Fitting a nanobody to a CoA-binding protein

A surface that mixes oily side chains with charged ones poses a chemical problem: a binder must cover the former without stranding the latter away from water. The target here, a CoA-binding protein from Bacteroidota, offered such a surface on its helices and neighboring loops. All structures and binding outcomes below were computed predictions, not measurements.

Target sequence: MNKMTNKVTLVVGASINEIRYSNMAVKLLTNYGHSVYAYAVKIGKIDNIEIMTQWPANGSIDTVTMYVGVQRQFDLYDKIIELKPRRIIFNPGTENTELANILISENIEVVINCSLVMLRGGIY

Starting nanobody: QVQLQESGGGLVQAGGSLRLSCAASGSIPSIAFVGWYRQAPGKQREFVAISLGVVSNYAGSVKGRFTISRDNAKNTVYLQMNSLEPEDTAVYYCNVDILLKEYWGQGTQVTVSA

Predicted starting complex, target first:
Amino acid sequence: MNKMTNKVTLVVGASINEIRYSNMAVKLLTNYGHSVYAYAVKIGKIDNIEIMTQWPANGSIDTVTMYVGVQRQFDLYDKIIELKPRRIIFNPGTENTELANILISENIEVVINCSLVMLRGGIY
Amino acid sequence: QVQLQESGGGLVQAGGSLRLSCAASGSIPSIAFVGWYRQAPGKQREFVAISLGVVSNYAGSVKGRFTISRDNAKNTVYLQMNSLEPEDTAVYYCNVDILLKEYWGQGTQVTVSA
């Protein structure tokens, strides 16, 4: 397995529940050598990664991987725009055409895929 | 703990089809990754296909020709290979990943003649 370029990733909707895809994402991203910030409405810890309720600093994130549904995304629109990630990945069940169109107009790449599958398939 | 056995390989002419099967010794949880990798002589093992839930991803060289699927009632993973090319010749390996622990099959040979 090649070490990939570190794509500093914000996992939105991280969970301590090991059978949740967002939990697996934090673990897999870390295993592939990416720096991971985990964000959720409730604090917690996944291995050595703290789940924080505070949004990260602007310019600190390459990739946002979305694990919350459309209703919970509304409060994040401006935060994602100000964060200025290179891209956002909408995982299954999180697709949001409105936000996607806004982010495209802000020159943020929009990916509709599964971060876990992208990691295992070598296209992350 | 989980044992995987591939079958369905063989010799086929270019343009033909094969369906590979991978039988698991026990249940494959719905949260498991299932996948196929291949290794041609003198080359490193390379990614072919992977599935998690309803999402699948394929190597560029096989996209549109190969389809991964699974039958949970039979604890079996499939790879449907259509429009086969000589470059698809390899040993094909089944892979299952349960909570980031990987299990591998012994492989099945696929040979595509011109």

Residues are numbered sequentially along each chain, without an antibody numbering scheme. Changes were always in the nanobody, and the partners named for them belong to the target. Each variant was built on the reference, the best design up to that point, and compared with it.

The first change, L99N, replaced a CDR3 leucine that grazed target E18 and M24. The variant's affinity was estimated to be far lower than that of the reference. It could not be placed reliably on the target. Even this light contact may have needed a side chain with more nonpolar surface than asparagine offers.

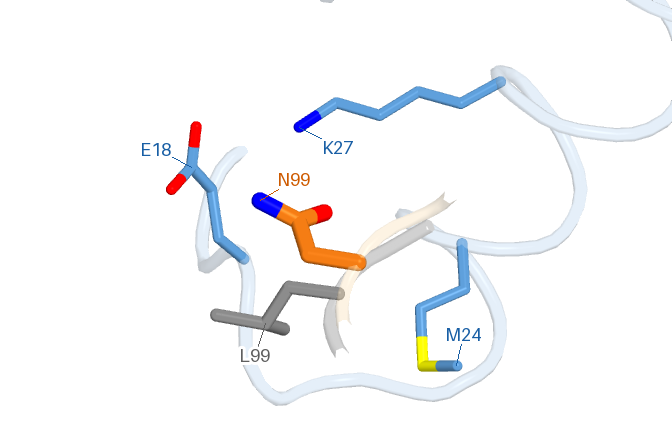
L99N near target E18, M24 and K27, with the old side chain gray, the new one orange and target residues blue. These views use one predicted model apiece and draw its polar contacts as dashes; only those that persist from model to model count as bonds in the text.

F33Y and S56N came together. In CDR1, F33 lay against target L116 and R120, while S56 in CDR2 brushed V117. Predicted binding was, tentatively, reduced. No dependable arrangement emerged. The added hydroxyl may have suited the spot beside L116 poorly, but S56N could also have been responsible.

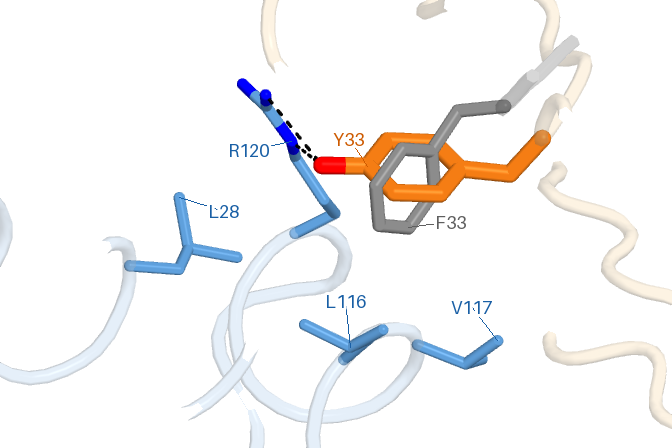
F33Y with target L28, L116, V117 and R120.

The next variant combined V55F, N57S and E102Q. In CDR2, V55 touched target C114 and V117, and N57 touched V117; in CDR3, E102 formed a salt bridge with R120. Modelled engagement likely intensified, and this became the reference. F55 reached P92, N113 and C114, while S57 skimmed V117, G121 and I123. Q102 only grazed R120, and nanobody N95 lost its hydrogen bond to that arginine. The ring's wider reach perhaps outweighed these polar losses, though no change was isolated.

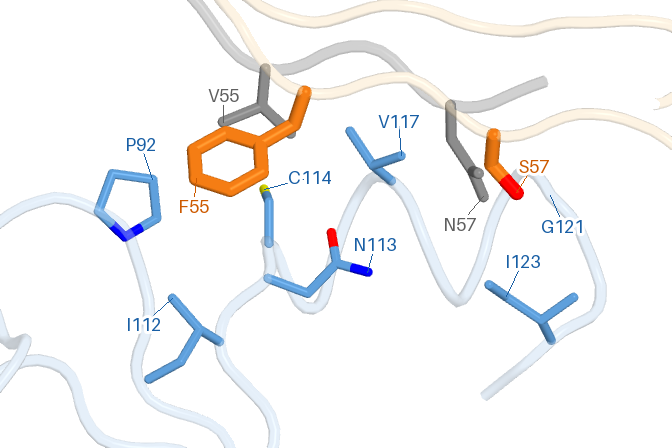
V55F and N57S with target P92, I112, N113, C114, V117, G121 and I123.

F33W was paired with L100I. F33 now rested on target L116, V117 and R120, and L100 in CDR3 on M24 and K27. Predicted affinity fell sharply relative to the reference, leaving no trustworthy model of the complex. Tryptophan may have been too bulky, or isoleucine's branch near the backbone may have disturbed CDR3.

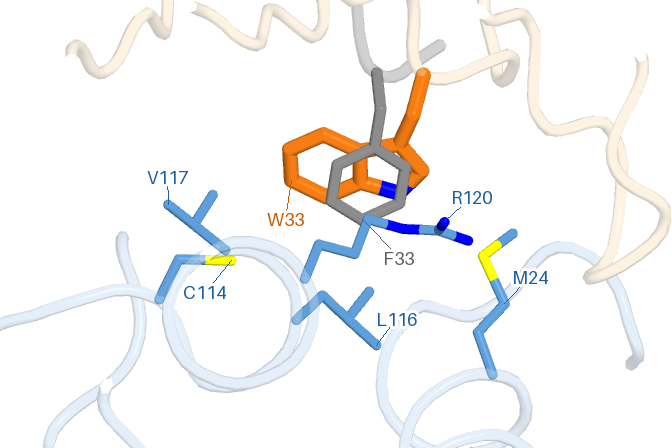
F33W with target M24, C114, L116, V117 and R120.

F33R and I50V altered that same phenylalanine and a CDR2 isoleucine, both in contact with target R120. Computed affinity declined steeply, and the binding geometry was uncertain. An arginine at 33 would bring positive charge beside R120 and nonpolar L116, a plausible penalty, while valine might have left a gap.

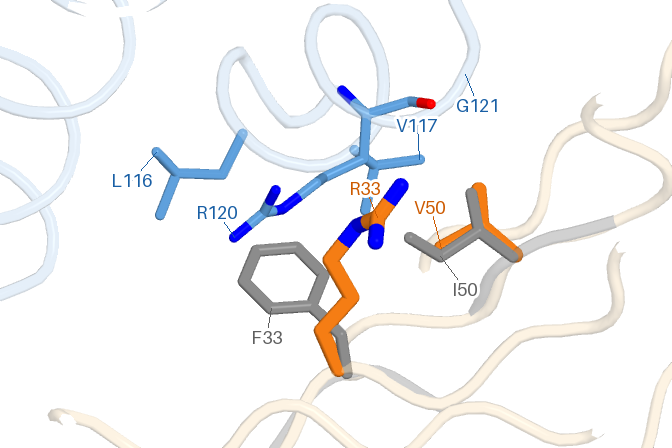
F33R and I50V laid onto the earlier design's pose, with target L116, V117, R120 and G121.

F33L alone changed the ring lying on target L116, V117 and R120. Affinity was estimated to be higher than that of the reference, and the change was kept. L33 retained L116 and R120 but not V117; nanobody I31 also lost target M24, and nanobody L52 lost V117. Lost contacts do not explain a gain, but a smaller nonpolar residue may simply have fitted better, consistent with the larger ones tried here.

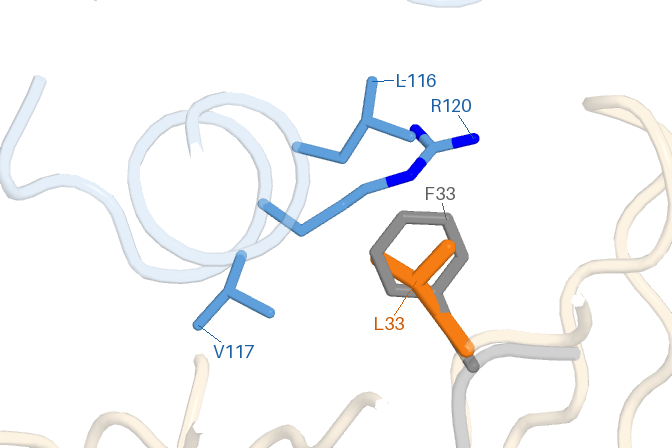
F33L with target L116, V117 and R120.

L99F and L100Q changed adjacent leucines, the first touching target I19 and M24, the second M24, K27 and L28. Predicted binding was, tentatively, much reduced, with no reliable placement. Glutamine would put a polar amide against a largely oily stretch of helix, although this pair alone could not separate its effect from the phenylalanine's.

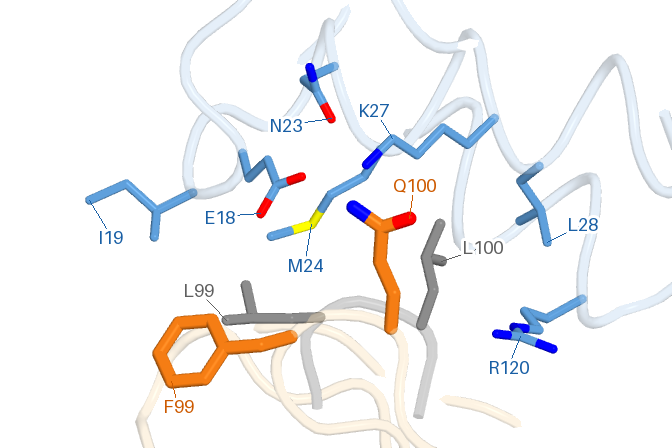
L99F and L100Q with target E18, I19, N23, M24, K27, L28 and R120.

I31L, I50R and S57T followed. I31 in CDR1 sat against target Y21, I50 against R120, and S57 lightly against V117, G121 and I123. Modelled engagement likely faded a great deal, and no convincing complex formed. Repulsion between the new arginine and target R120 was a reasonable suspect among the three changes.

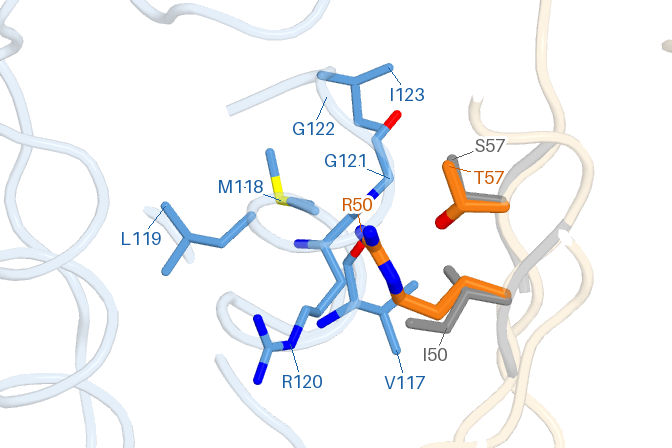
I50R and S57T laid onto the earlier design's pose, with target V117, R120, G121 and I123 among the residues drawn.

D97S and Q102R changed two CDR3 partners of target R120: D97 made a salt bridge to it, and Q102 leaned on it. Predicted affinity fell far below the reference, and the nanobody's position was unresolved. Removing a negative charge while adding a positive one probably made this region inhospitable to R120.

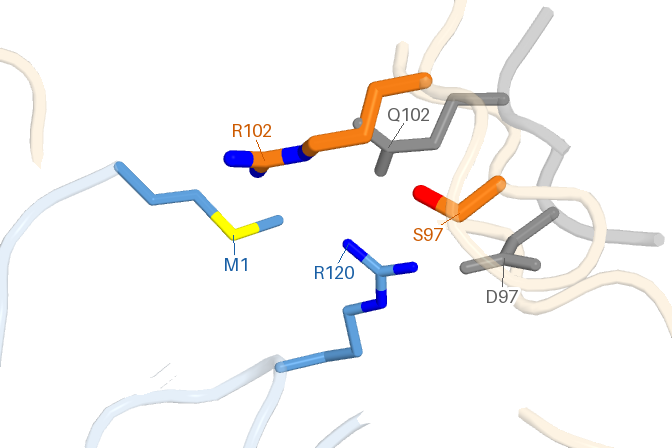
D97S and Q102R with target M1 and R120.

D97Y and L99R replaced the same salt-bridging aspartate and the leucine on target I19 and M24. Computed affinity declined severely, without a credible docking arrangement. Tyrosine could not supply the charge for R120, and arginine would bring a charge to a nonpolar contact; either might have sufficed.

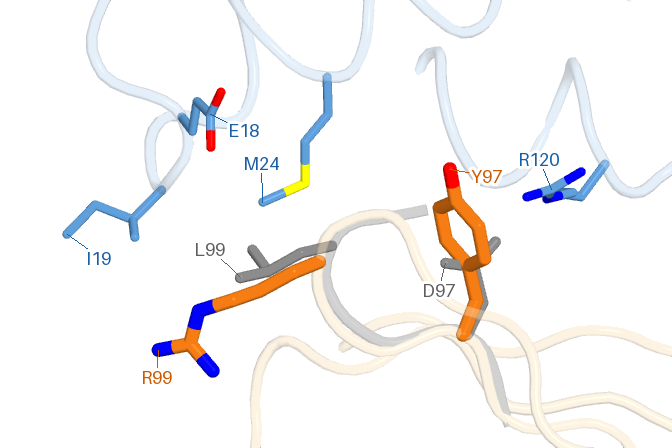
D97Y and L99R laid onto the earlier design's pose, with target E18, I19, M24 and R120.

L52E was combined with L99F. L52 in CDR2 touched target Y21, and L99 touched I19 and M24. Affinity was estimated to be close to that of the reference, so neither change was kept. E52 lay against C114 and V117, and F99 preserved the leucine's partners. Nanobody I31 gained contact with I19 and a backbone hydrogen bond to Y21, while L33 lost R120. A ring at 99 thus seemed tolerable, pointing toward L100Q as the earlier liability.

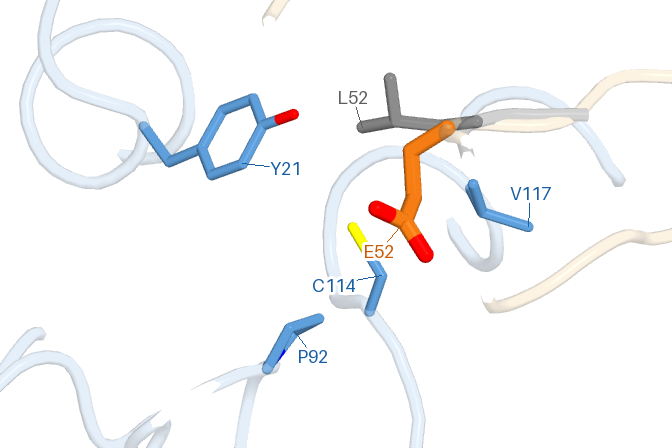
L52E with target Y21, P92, C114 and V117.

I50K, F55Y and S57D all lay in CDR2. I50 contacted target R120, F55 covered P92, N113 and C114, and S57 skimmed V117, G121 and I123. Predicted binding was, tentatively, greatly reduced, and no placement could be trusted. Lysine beside R120 may have been repelled, and aspartate may have been poorly hydrated against the nonpolar patch.

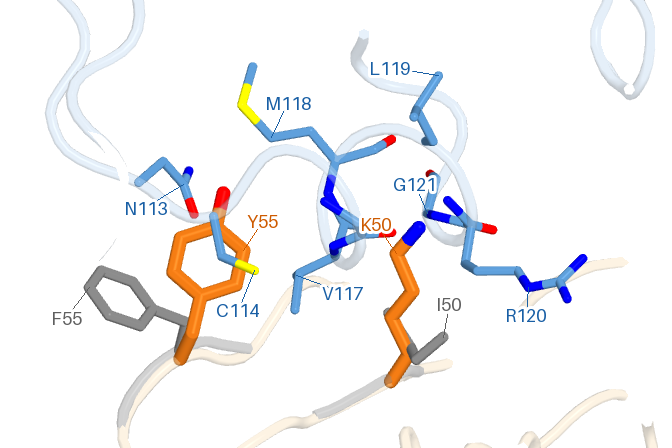
I50K and F55Y laid onto the earlier design's pose, with target N113, C114, V117 and R120 among the residues drawn.

S57N and Q102E restored two starting residues, replacing the serine near target V117, G121 and I123 and the glutamine on R120. Modelled engagement likely faded. N57 touched I123, and E102 met R120 without regaining its salt bridge. The glutamate may have paid a cost in lost hydration with little return, or asparagine may have suited the patch poorly.

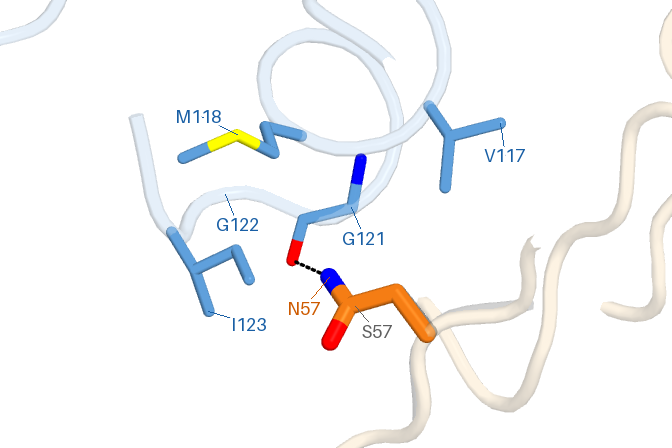
S57N with target V117, M118, G121, G122 and I123.

L52D and S57T replaced the leucine on target Y21 and the serine brushing V117, G121 and I123. Predicted affinity rose relative to the reference, and both changes were carried forward. D52 settled against C114 and V117, and T57 against I123. As with E52, nanobody I31 gained a backbone hydrogen bond to Y21 while L33 lost R120. That shift had not brought a net gain before, so the shorter acid or threonine's extra methyl may have made the difference.

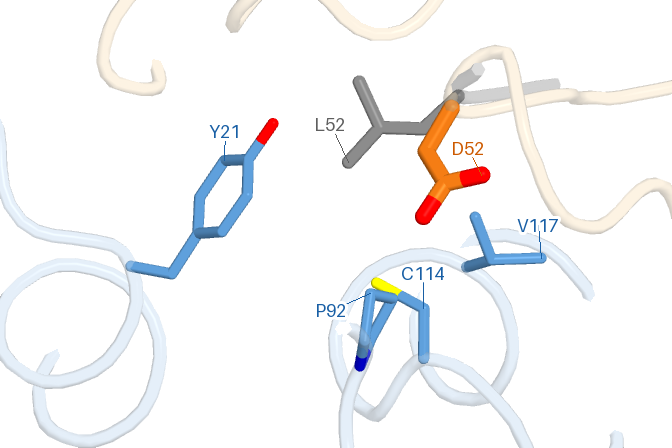
L52D with target Y21, P92, C114 and V117.

F55Y and Q102D altered the ring on target P92, I112, N113 and C114 and the glutamine on R120. Computed affinity held steady, and the reference stayed. Y55 kept those partners and hydrogen-bonded to target E95, D102 formed a salt bridge with R120, and nanobody D97 added packing against R120. The new polar bonds perhaps only repaid the cost of displacing water.

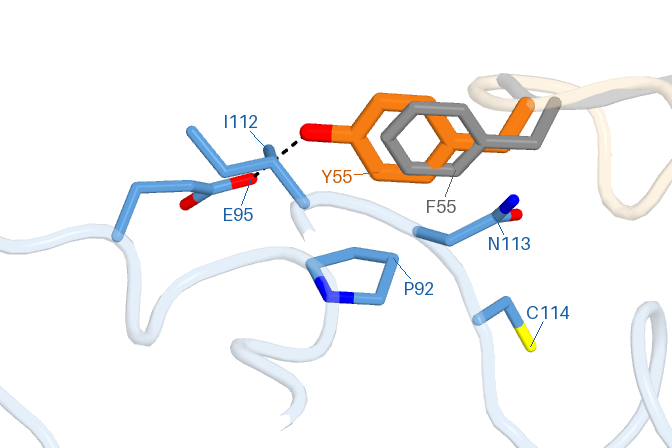
F55Y with target P92, E95, I112, N113 and C114.

T57V and L99Y changed the threonine on target I123 and the leucine on I19 and M24. Affinity was estimated to be higher than that of the reference, and both were kept. V57 contacted V117, G121 and I123, and Y99 retained I19 and M24, although nanobody L100 lost L28 and Q102 lost R120. Exchanging a hydroxyl for a methyl plausibly suited the nonpolar patch, but the tyrosine could have shared the credit.

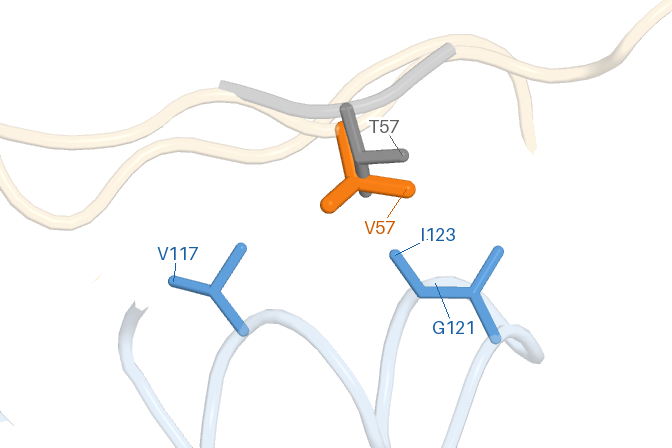
T57V with target V117, G121 and I123.

That variant was the best overall, carrying F33L, L52D, V55F, N57V, L99Y and E102Q. Its interface was modelled with confidence, and its predicted binding was far better than that of the starting nanobody.

Final nanobody: QVQLQESGGGLVQAGGSLRLSCAASGSIPSIALVGWYRQAPGKQREFVAISDGVFSVYAGSVKGRFTISRDNAKNTVYLQMNSLEPEDTAVYYCNVDIYLKQYWGQGTQVTVSA

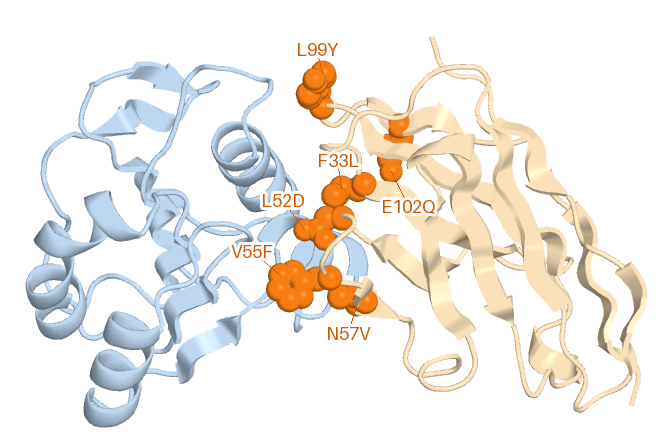
The whole final complex, with the target pale blue, the nanobody pale orange and side chains that differ from the start as orange spheres.

For this target, the predictions favored broad nonpolar coverage around a salt bridge from nanobody D97 to target R120. They favored leucine at 33 against target L116, isoleucine at 50 against V117 and R120, an aromatic ring at 55 over P92, I112 and N113, and valine at 57 on V117, G121 and I123. Along the other side, the preferred design used I31 against target Y21, a large uncharged residue at 99 on I19 and M24, and L100 on M24 and K27. Aspartate was accommodated at 52, and position 102 needed no acid. The features to avoid, mostly inferred from combined changes, were loss of D97, positive charge near target R120, bulky residues at 33, asparagine at 99 and glutamine at 100.